# Interface mutations in a minibinder against a bacterial rhodanese-related sulfurtransferase

The target is a bacterial rhodanese-related sulfurtransferase.

Target sequence: MDELQRLQHWYRKQCNEDWEHTFGVTIETLDNPGWHVSIDLIETELEQKPFASISHGDSEDDADWIICTVEKSQFVASGGAGNLTELLGVFLSWAEA

Starting minibinder sequence: SNYSDKEIREMIEEAIAAAKRMKANPNDKEAEEVMRRIYRIFEKDHALRKRFFKMLRDYDGFEELARDINAALRIVKERLRQ

Structure prediction before any mutation:
């Protein structure tokens, strides 16, 4: 499955007539240009799962850059205009491990 | 949604207080009535519910507050079912 299909699968697993009314996934653009992704982890199986922050490139100087962290029970990631799939892949590889 | 940030913060502070009271006493009728009003607002405006919890992230102890408010909302939801 591609990254979008895997994200949809993960999201559907969280939907229980309760979680999806409060929490979810946000994907939006940045004026860098780039992408910002946030995924709520509270009350999911990932809430307490350790995440080692990942970054490469320089958001001010490079077209190819990412920053991925987990904070306050949320996966938070940003990247260059061509990096959306990579941001999702970082989340999904971590979530599926 | 017609709610300003100020109105949502007031709603958040009401929800925190009511959820704390309901956690201590699930039969606290005054706290339950506050939470029933908030639940009915959320039922009509799902975007407001999400914005409420996004703004709640700015509060110290967000994870516990979110769990407590959600637990109170679940109690209210169950009590409103036919």
């Amino acid at each position: 499955m591609d990254e979008l299909q895997r994200l949809q699968h993960w999201y559907r697993k969280q939907c229980n007539e309760d979680w999806e009314h409060t929490f979810g996934v946000t994907i939006e653009t940045l004026d860098n240009p780039g992408w910002h992704v946030s995924i709520d982890l509270i009350e999911t199986e990932l809430e307490q799962k350790p995440f080692a922050s990942i970054s490469h490139g320089d958001s001010e100087d490079d077209a190819d850059w990412i920053i991925c962290t987990v904070e306050k029970s949320q996966f938070v990631a940003s990247g260059g205009a061509g990096n959306l799939t990579e941001l999702l892949g970082v989340f999904l590889s971590w979530a599926e491990a | 949604s017609n709610y300003s940030d100020k109105e949502i913060r007031e709603m958040i502070e009401e929800a925190i207080a009511a959820a704390k009271r309901m956690k201590a006493n699930p039969n606290d009728k005054e706290a339950e009535e506050v939470m029933r009003r908030i639940y009915r607002i959320f039922e009509k405006d799902h975007a407001l519910r999400k914005r409420f919890f996004k703004m709640l992230r700015d509060y110290d102890g967000f994870e516990e507050l979110a769990r407590d408010i959600n637990a109170a909302l679940r109690i209210v939801k169950e009590r409103l079912r036919q």

All structures and binding effects described here are inferred by computation, and none has been measured.

## Charged and aromatic contacts on binder helices 3 and 4

The first mutant combines Phe53Gln in binder helix 3 with Arg67Lys in helix 4, and is expected to be a much weaker binder than the starting design, which serves as the initial baseline. Phe53 originally rests against target Thr22, while Arg67 forms a salt bridge with target Glu47. The mutant cannot be placed reliably on the target. Glutamine gives up the nonpolar ring, and lysine keeps the charge with a different reach and geometry, so either could be responsible.

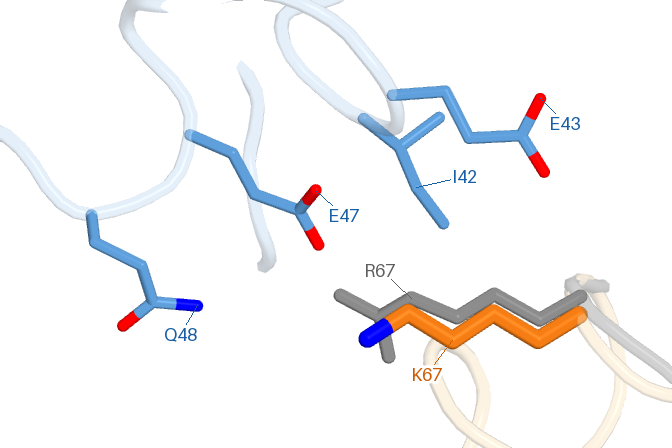
Arg67Lys near target Ile42, Glu43 and Glu47, with the mutant overlaid on the baseline pose, the old side chain in gray, the new one in orange and target residues in blue. Only one of the repeated predictions is pictured each time, with dashes for its possible hydrogen bonds; a bond that most other predictions lack is treated as absent in the text.

Arg57Asn in helix 3, together with Glu63Leu in helix 4, ranks far lower than the baseline. Arg57 pairs with target Asp40, lies against Gln74 and makes backbone hydrogen bonds with Lys72. Binder Glu63 touches target Ile42 and Lys72 and hydrogen-bonds to Ser73. No dependable complex emerges, plausibly because asparagine cannot keep the salt bridge and a leucine side chain cannot hydrogen-bond.

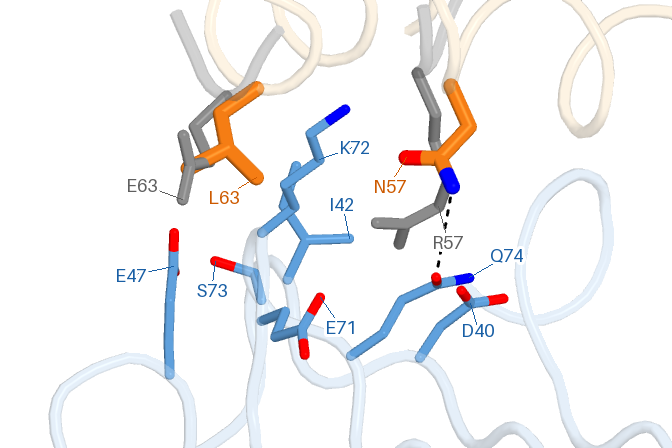
Arg57Asn and Glu63Leu beside target Asp40, Ile42, Lys72, Ser73 and Gln74.

Pairing Glu63Trp with Arg74Asn, both in helix 4, is predicted to impair binding severely. Arg74 normally forms salt bridges with target Asp18 and Glu43, acidic residues on separate loops that suit a long, positive side chain. Asparagine is short and neutral, while tryptophan brings bulk to the polar contact with target Ser73. The mutant's position is uncertain, and the two effects cannot be separated.

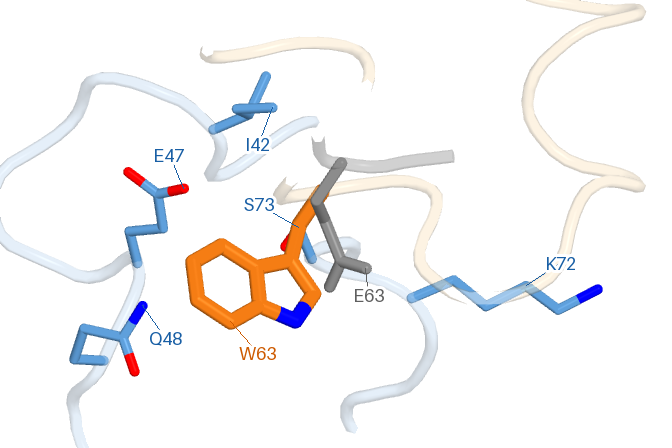
Glu63Trp among target Ile42, Glu47, Lys72 and Ser73.

## Polar contacts near target Lys72 and His21

A mutant carrying Arg57His and Lys77Ser comes out about level in the prediction and is not retained. His57 loses the salt bridge to target Asp40, but keeps the backbone hydrogen bonds with Lys72 and lies against both Lys72 and Gln74. In helix 4, Ser77 drops a hydrogen bond to the backbone of target Glu17. Binder Arg49 meanwhile gains one to the backbone of target His21. Neither lost interaction appears essential.

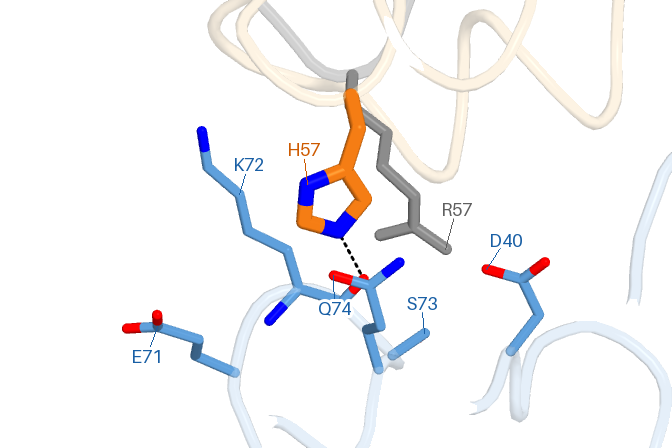
Arg57His next to target Asp40, Lys72 and Gln74.

Arg49Gln, in helix 3, leaves predicted binding essentially unchanged, so the baseline stands. Like arginine, glutamine touches target His21 and hydrogen-bonds to Thr22, suggesting that these contacts need no charge. Binder His46 gains packing and a hydrogen bond with target His21, while binder Asn70 loses its hydrogen bond to target Thr22. These shifts may offset each other.

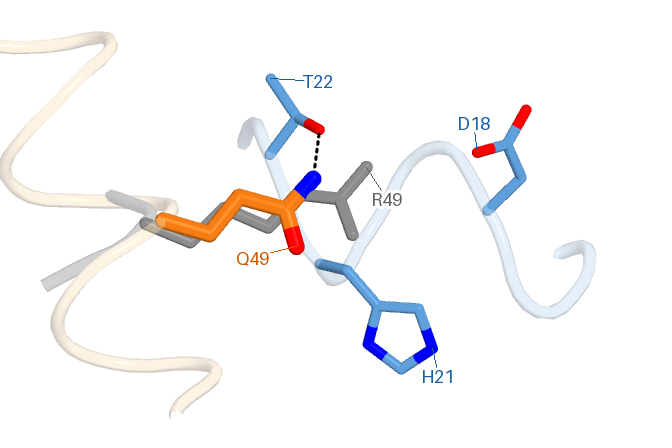
Arg49Gln with target Asp18, His21 and Thr22.

With Arg57Asn and Glu63Arg, the binder greatly underperforms in silico. Its bound arrangement is unresolved, but asparagine again removes the charge facing target Asp40. Arginine at position 63 also puts a positive charge where glutamate lies against target Lys72, so repulsion may add to the loss.

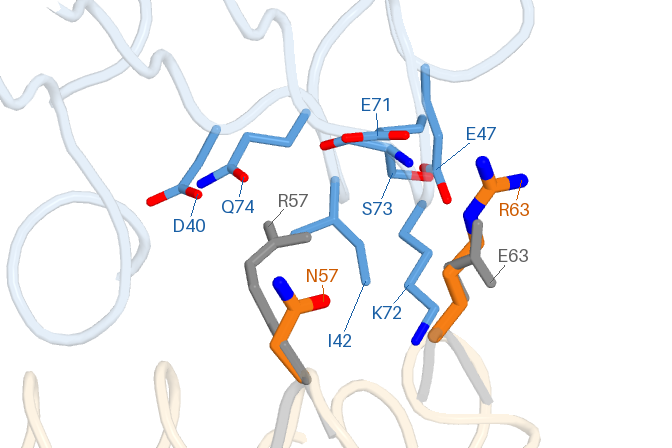
Glu63Arg and Arg57Asn overlaid on the baseline pose, near target Asp40, Glu47, Lys72 and Ser73.

## The target's Glu20–Thr22 helix and the loops facing binder helix 4

Phe53Asn plus Phe62Thr comes out far behind in the prediction. In the baseline, Phe53 covers target Thr22, while Phe62 in helix 4 only grazes target Phe23, Ile42 and Lys72. The mutant has no well-defined docking. Exchanging both rings for small polar groups probably removes useful nonpolar surface and could also loosen the binder's own fold.

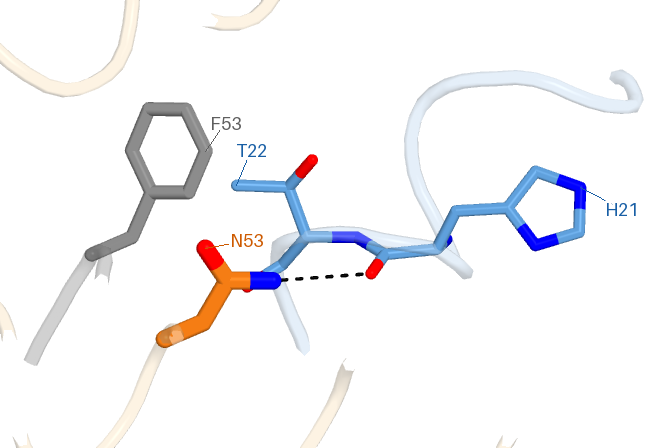
Phe53Asn facing target His21 and Thr22.

Introducing Lys50Pro and Arg67Glu is expected to give a far weaker binder. Lys50, in helix 3, hydrogen-bonds to the backbone of target Glu20 and runs along His21 and Thr22. Proline cannot supply that bond and tends to disrupt helices, while Glu67 would face the like charge of target Glu47. Either could explain why no trustworthy complex is obtained.

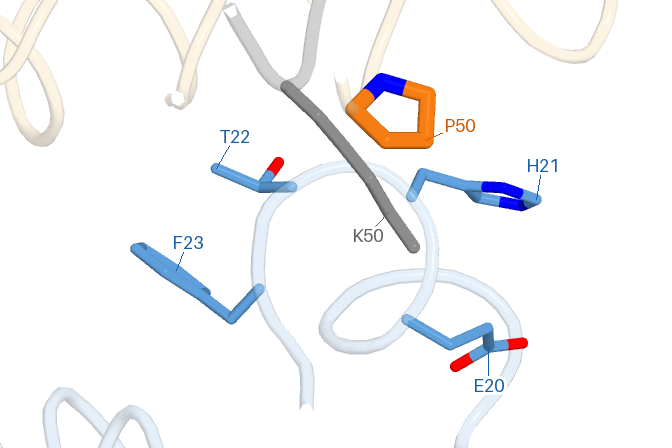
Lys50Pro alongside target Glu20, His21, Thr22 and Phe23.

The single mutation Glu63Asp ranks lower than the baseline. Aspartate preserves the charge but is one methylene shorter, and the binder's placement becomes uncertain. Charge alone therefore seems insufficient here: glutamate's length probably lets it lie against target Ile42 and Lys72 while reaching Ser73.

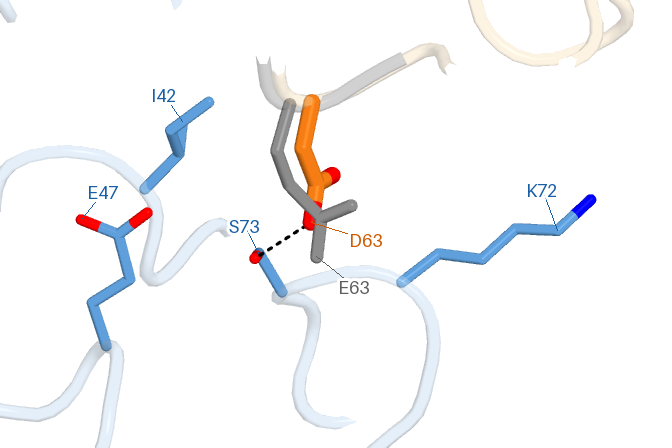
Glu63Asp near target Ile42, Lys72 and Ser73.

Together, Phe53Asn and Arg74Leu are predicted to impair binding sharply. The first removes the ring against target Thr22, and the second offers a hydrocarbon side chain to the acidic target residues Asp18 and Glu43. Both look chemically mismatched, although without a reliable structure or single mutants their shares of the loss are unknown.

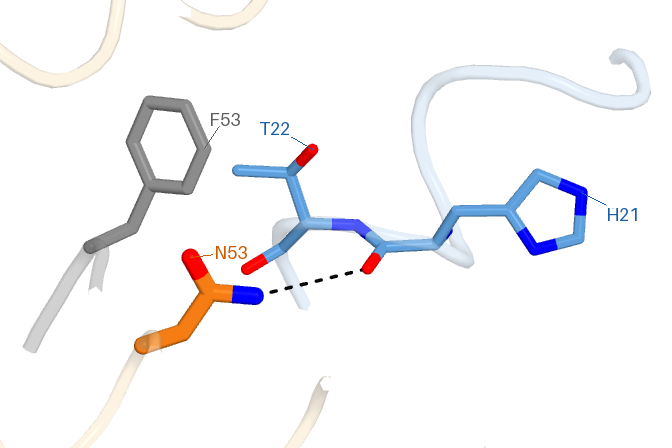
Phe53Asn shown with target His21 and Thr22.

## The target's Glu71–Gln74 segment

The mutant with Arg57Tyr and Phe62Tyr outperforms the starting design in silico and becomes the baseline. Tyr57 gives up the salt bridge to target Asp40, but lies against Lys72 and Gln74 and hydrogen-bonds to the backbone of Glu71, while its own backbone still bonds to Lys72. Tyr62 settles against target Ile42, which phenylalanine only brushes. Elsewhere, binder Asn70 gains packing against target Thr22, and binder Glu63 approaches the like-charged target Glu47. A closer fit plausibly outweighs the electrostatic costs, though neither tyrosine can be credited alone.

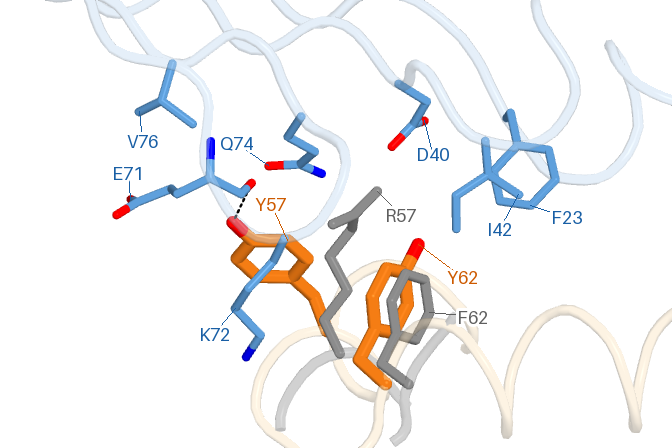
Arg57Tyr and Phe62Tyr amid target Asp40, Ile42, Glu71, Lys72 and Gln74.

Adding Lys54Gln and Tyr57Trp, both in helix 3, makes no appreciable difference to predicted binding, and neither is kept. Gln54 preserves lysine's hydrogen bond to target Thr26. Trp57 spreads over target Glu71, Lys72 and Gln74 and hydrogen-bonds with the latter two, while binder Lys77 loses its bond to target Glu17. The site seems to accept a larger ring without an evident benefit.

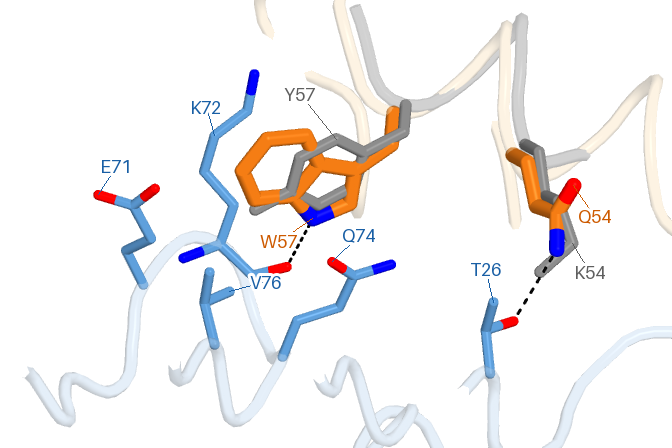
Tyr57Trp and Lys54Gln with target Thr26, Glu71, Lys72 and Gln74.

## The surface around target Asp18, Thr22 and Phe23

Tyr57Arg combined with Asn70Arg ranks far below the baseline. Arg57 recovers the salt bridge to target Asp40 but loses tyrosine's bond to Glu71 and its packing against Lys72. In helix 4, Arg70 keeps asparagine's contacts with target Thr22, reaches Phe23 and forms salt bridges with Asp18 and Glu43. Binder Lys77 loses its bond to target Glu17. These contacts do not readily explain so large a drop, though Arg70 might compete with binder Arg74 for the same acids.

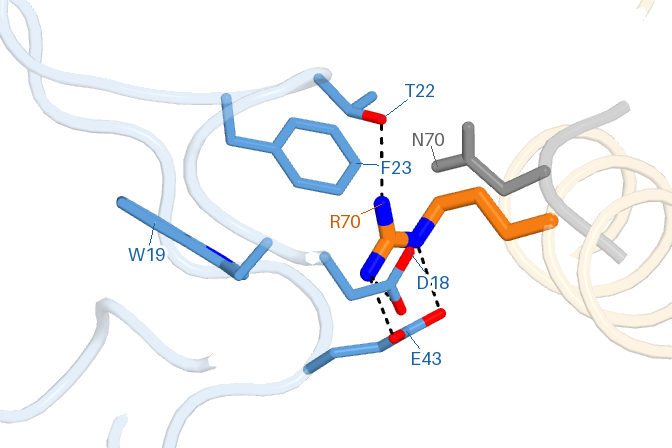
Asn70Arg surrounded by target Asp18, Thr22, Phe23 and Glu43.

Arg9Glu with Asn70Leu comes out ahead in the prediction, and both mutations enter the baseline. Position 9, in helix 1, has no persistent target contact before or after. Leu70 trades asparagine's hydrogen bond to target Thr22 for nonpolar contact with Phe23. Binder Tyr62 now touches target Lys72, binder Glu63 no longer sits close to target Glu47, and the bond from binder Lys77 to target Glu17 disappears. Leucine's fit against the aromatic ring is a likely explanation, but an indirect contribution from Glu9 cannot be excluded.

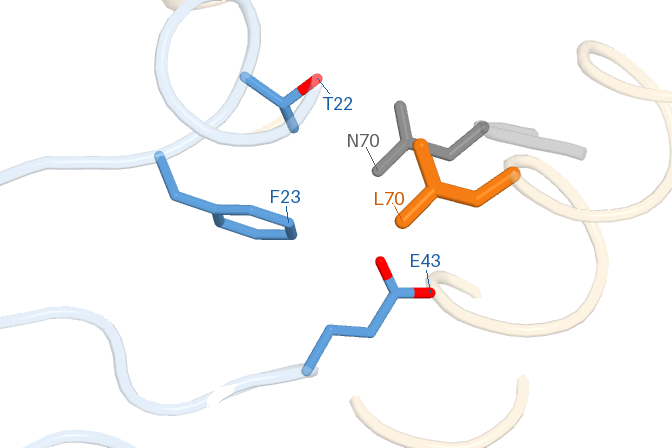
Asn70Leu beside target Thr22, Phe23 and Glu43.

The Phe53Glu and Tyr57Leu mutant is expected to be a much weaker binder. It adopts no convincing bound position. Glutamate puts a charge where a ring covers target Thr22, on an already acidic surface. Leucine lacks the flat face and hydroxyl that tyrosine presents to target Glu71, Lys72 and Gln74. Both changes may contribute.

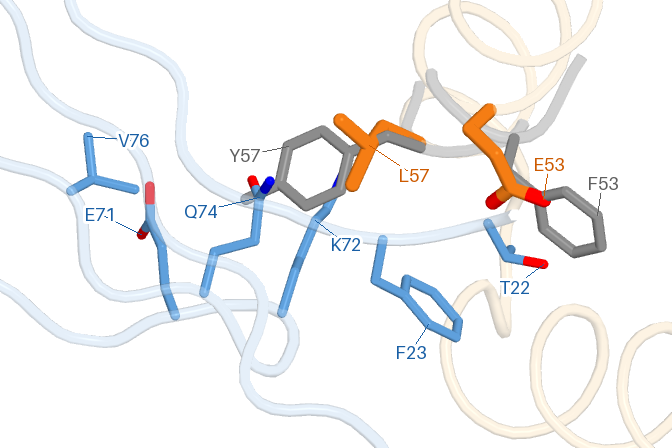
Tyr57Leu and Phe53Glu opposite target Thr22, Phe23, Glu71, Lys72 and Gln74.

Arg49Gln, now made on the current baseline, is predicted to improve binding and is carried forward. Gln49 retains the contact with target His21 and the hydrogen bond to Thr22. It gives up a salt bridge to target Asp18 that Arg49 makes in this background, and binder Tyr62 loses contact with target Lys72. The contacts alone do not account for the gain. Since the same mutation is neutral in the starting design, its value appears to depend on the rest of the sequence.

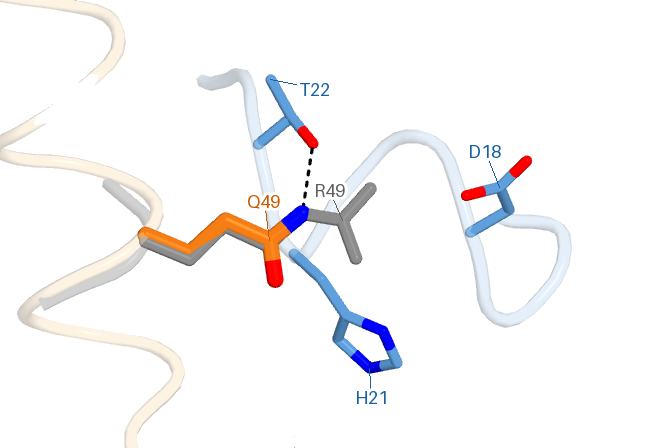
Arg49Gln close to target Asp18, His21 and Thr22.

A mutant bearing Arg67Ile and Arg74Glu underperforms by a wide margin in silico. Isoleucine cannot maintain the salt bridge to target Glu47, and Glu74 would confront target Asp18 and Glu43 with another negative charge. No reliable complex is modelled, consistent with helix 4 needing positive charge opposite these acidic loops.

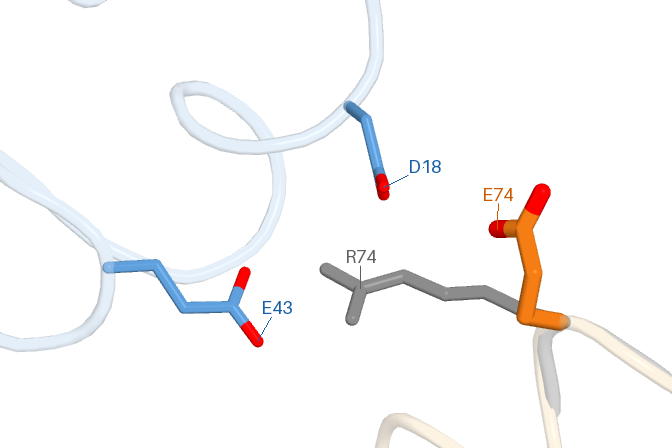
Arg74Glu overlaid on the baseline pose, with target Asp18 and Glu43.

Leu70Trp alone comes out far behind in the prediction. Leucine sits against target Thr22 and Phe23, whereas tryptophan also reaches Asp18, Trp19 and Glu43 and hydrogen-bonds to Thr22. Binder Lys77 gains polar contacts with target Glu17 and Asp18. However, binder Arg74, now pressed against target Asp18, loses its salt bridge to Glu43. The bulky ring probably intrudes on this charged cluster at a cost that the added contacts do not repay.

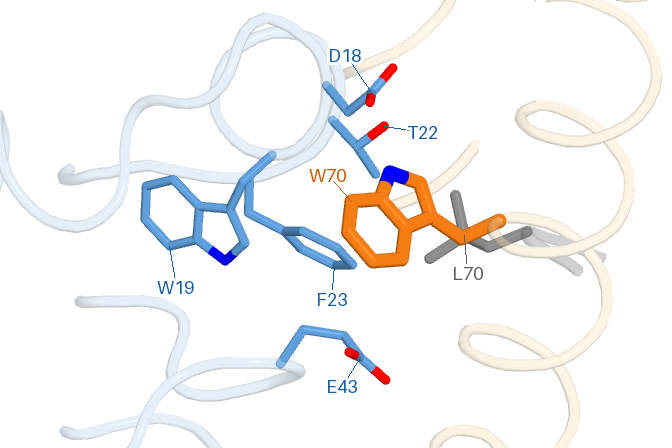
Leu70Trp among target Asp18, Trp19, Thr22, Phe23 and Glu43.

## The interface as a whole

The best design carries Arg9Glu, Arg49Gln, Arg57Tyr, Phe62Tyr and Asn70Leu. It ranks far higher than the starting design in the prediction, and its interface is modelled with confidence.

Final sequence: SNYSDKEIEEMIEEAIAAAKRMKANPNDKEAEEVMRRIYRIFEKDHALQKRFFKMLYDYDGYEELARDILAALRIVKERLRQ

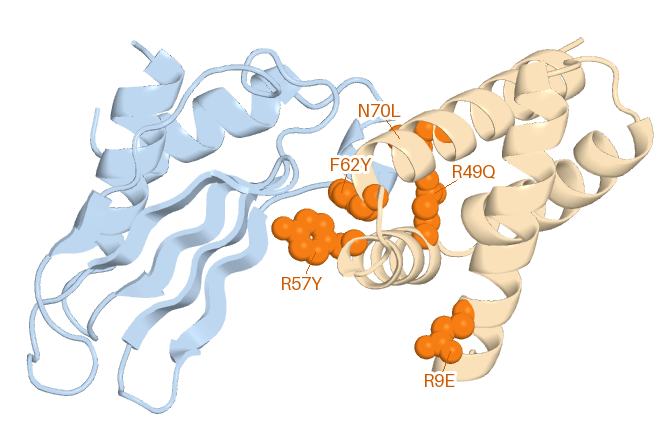
The final complex, with the target in pale blue, the binder in pale orange and side chains that differ from the start as orange spheres.

On binder helix 3, the predictions favor close coverage of the target's Glu20–Thr22 helix by His46, Gln49, Lys50 and Phe53. Position 49 suits a neutral hydrogen-bonding side chain, and position 53 appears to need a nonpolar one, although it is only mutated in combination. Lysine or glutamine at 54 can bond to target Thr26. At 57, tyrosine fits against target Lys72 and Gln74, and other rings capable of hydrogen bonding are tolerated.

On helix 4, they favor Tyr62 against target Ile42, a full-length glutamate at 63 reaching target Ser73, and a medium-sized hydrophobic residue such as leucine at 70 against target Thr22 and Phe23. Arginines at 67 and 74 complement target Glu47 and the Asp18–Glu43 pair, respectively. Contacts with target Asp40 and Glu17 appear dispensable.

The predictions argue against shortening Glu63 or placing a very large side chain at 70, even when it adds contacts. With less certainty, since the evidence comes from paired mutations, they also disfavor polar replacements for Phe53, proline at 50, and neutral or acidic residues at 67 and 74.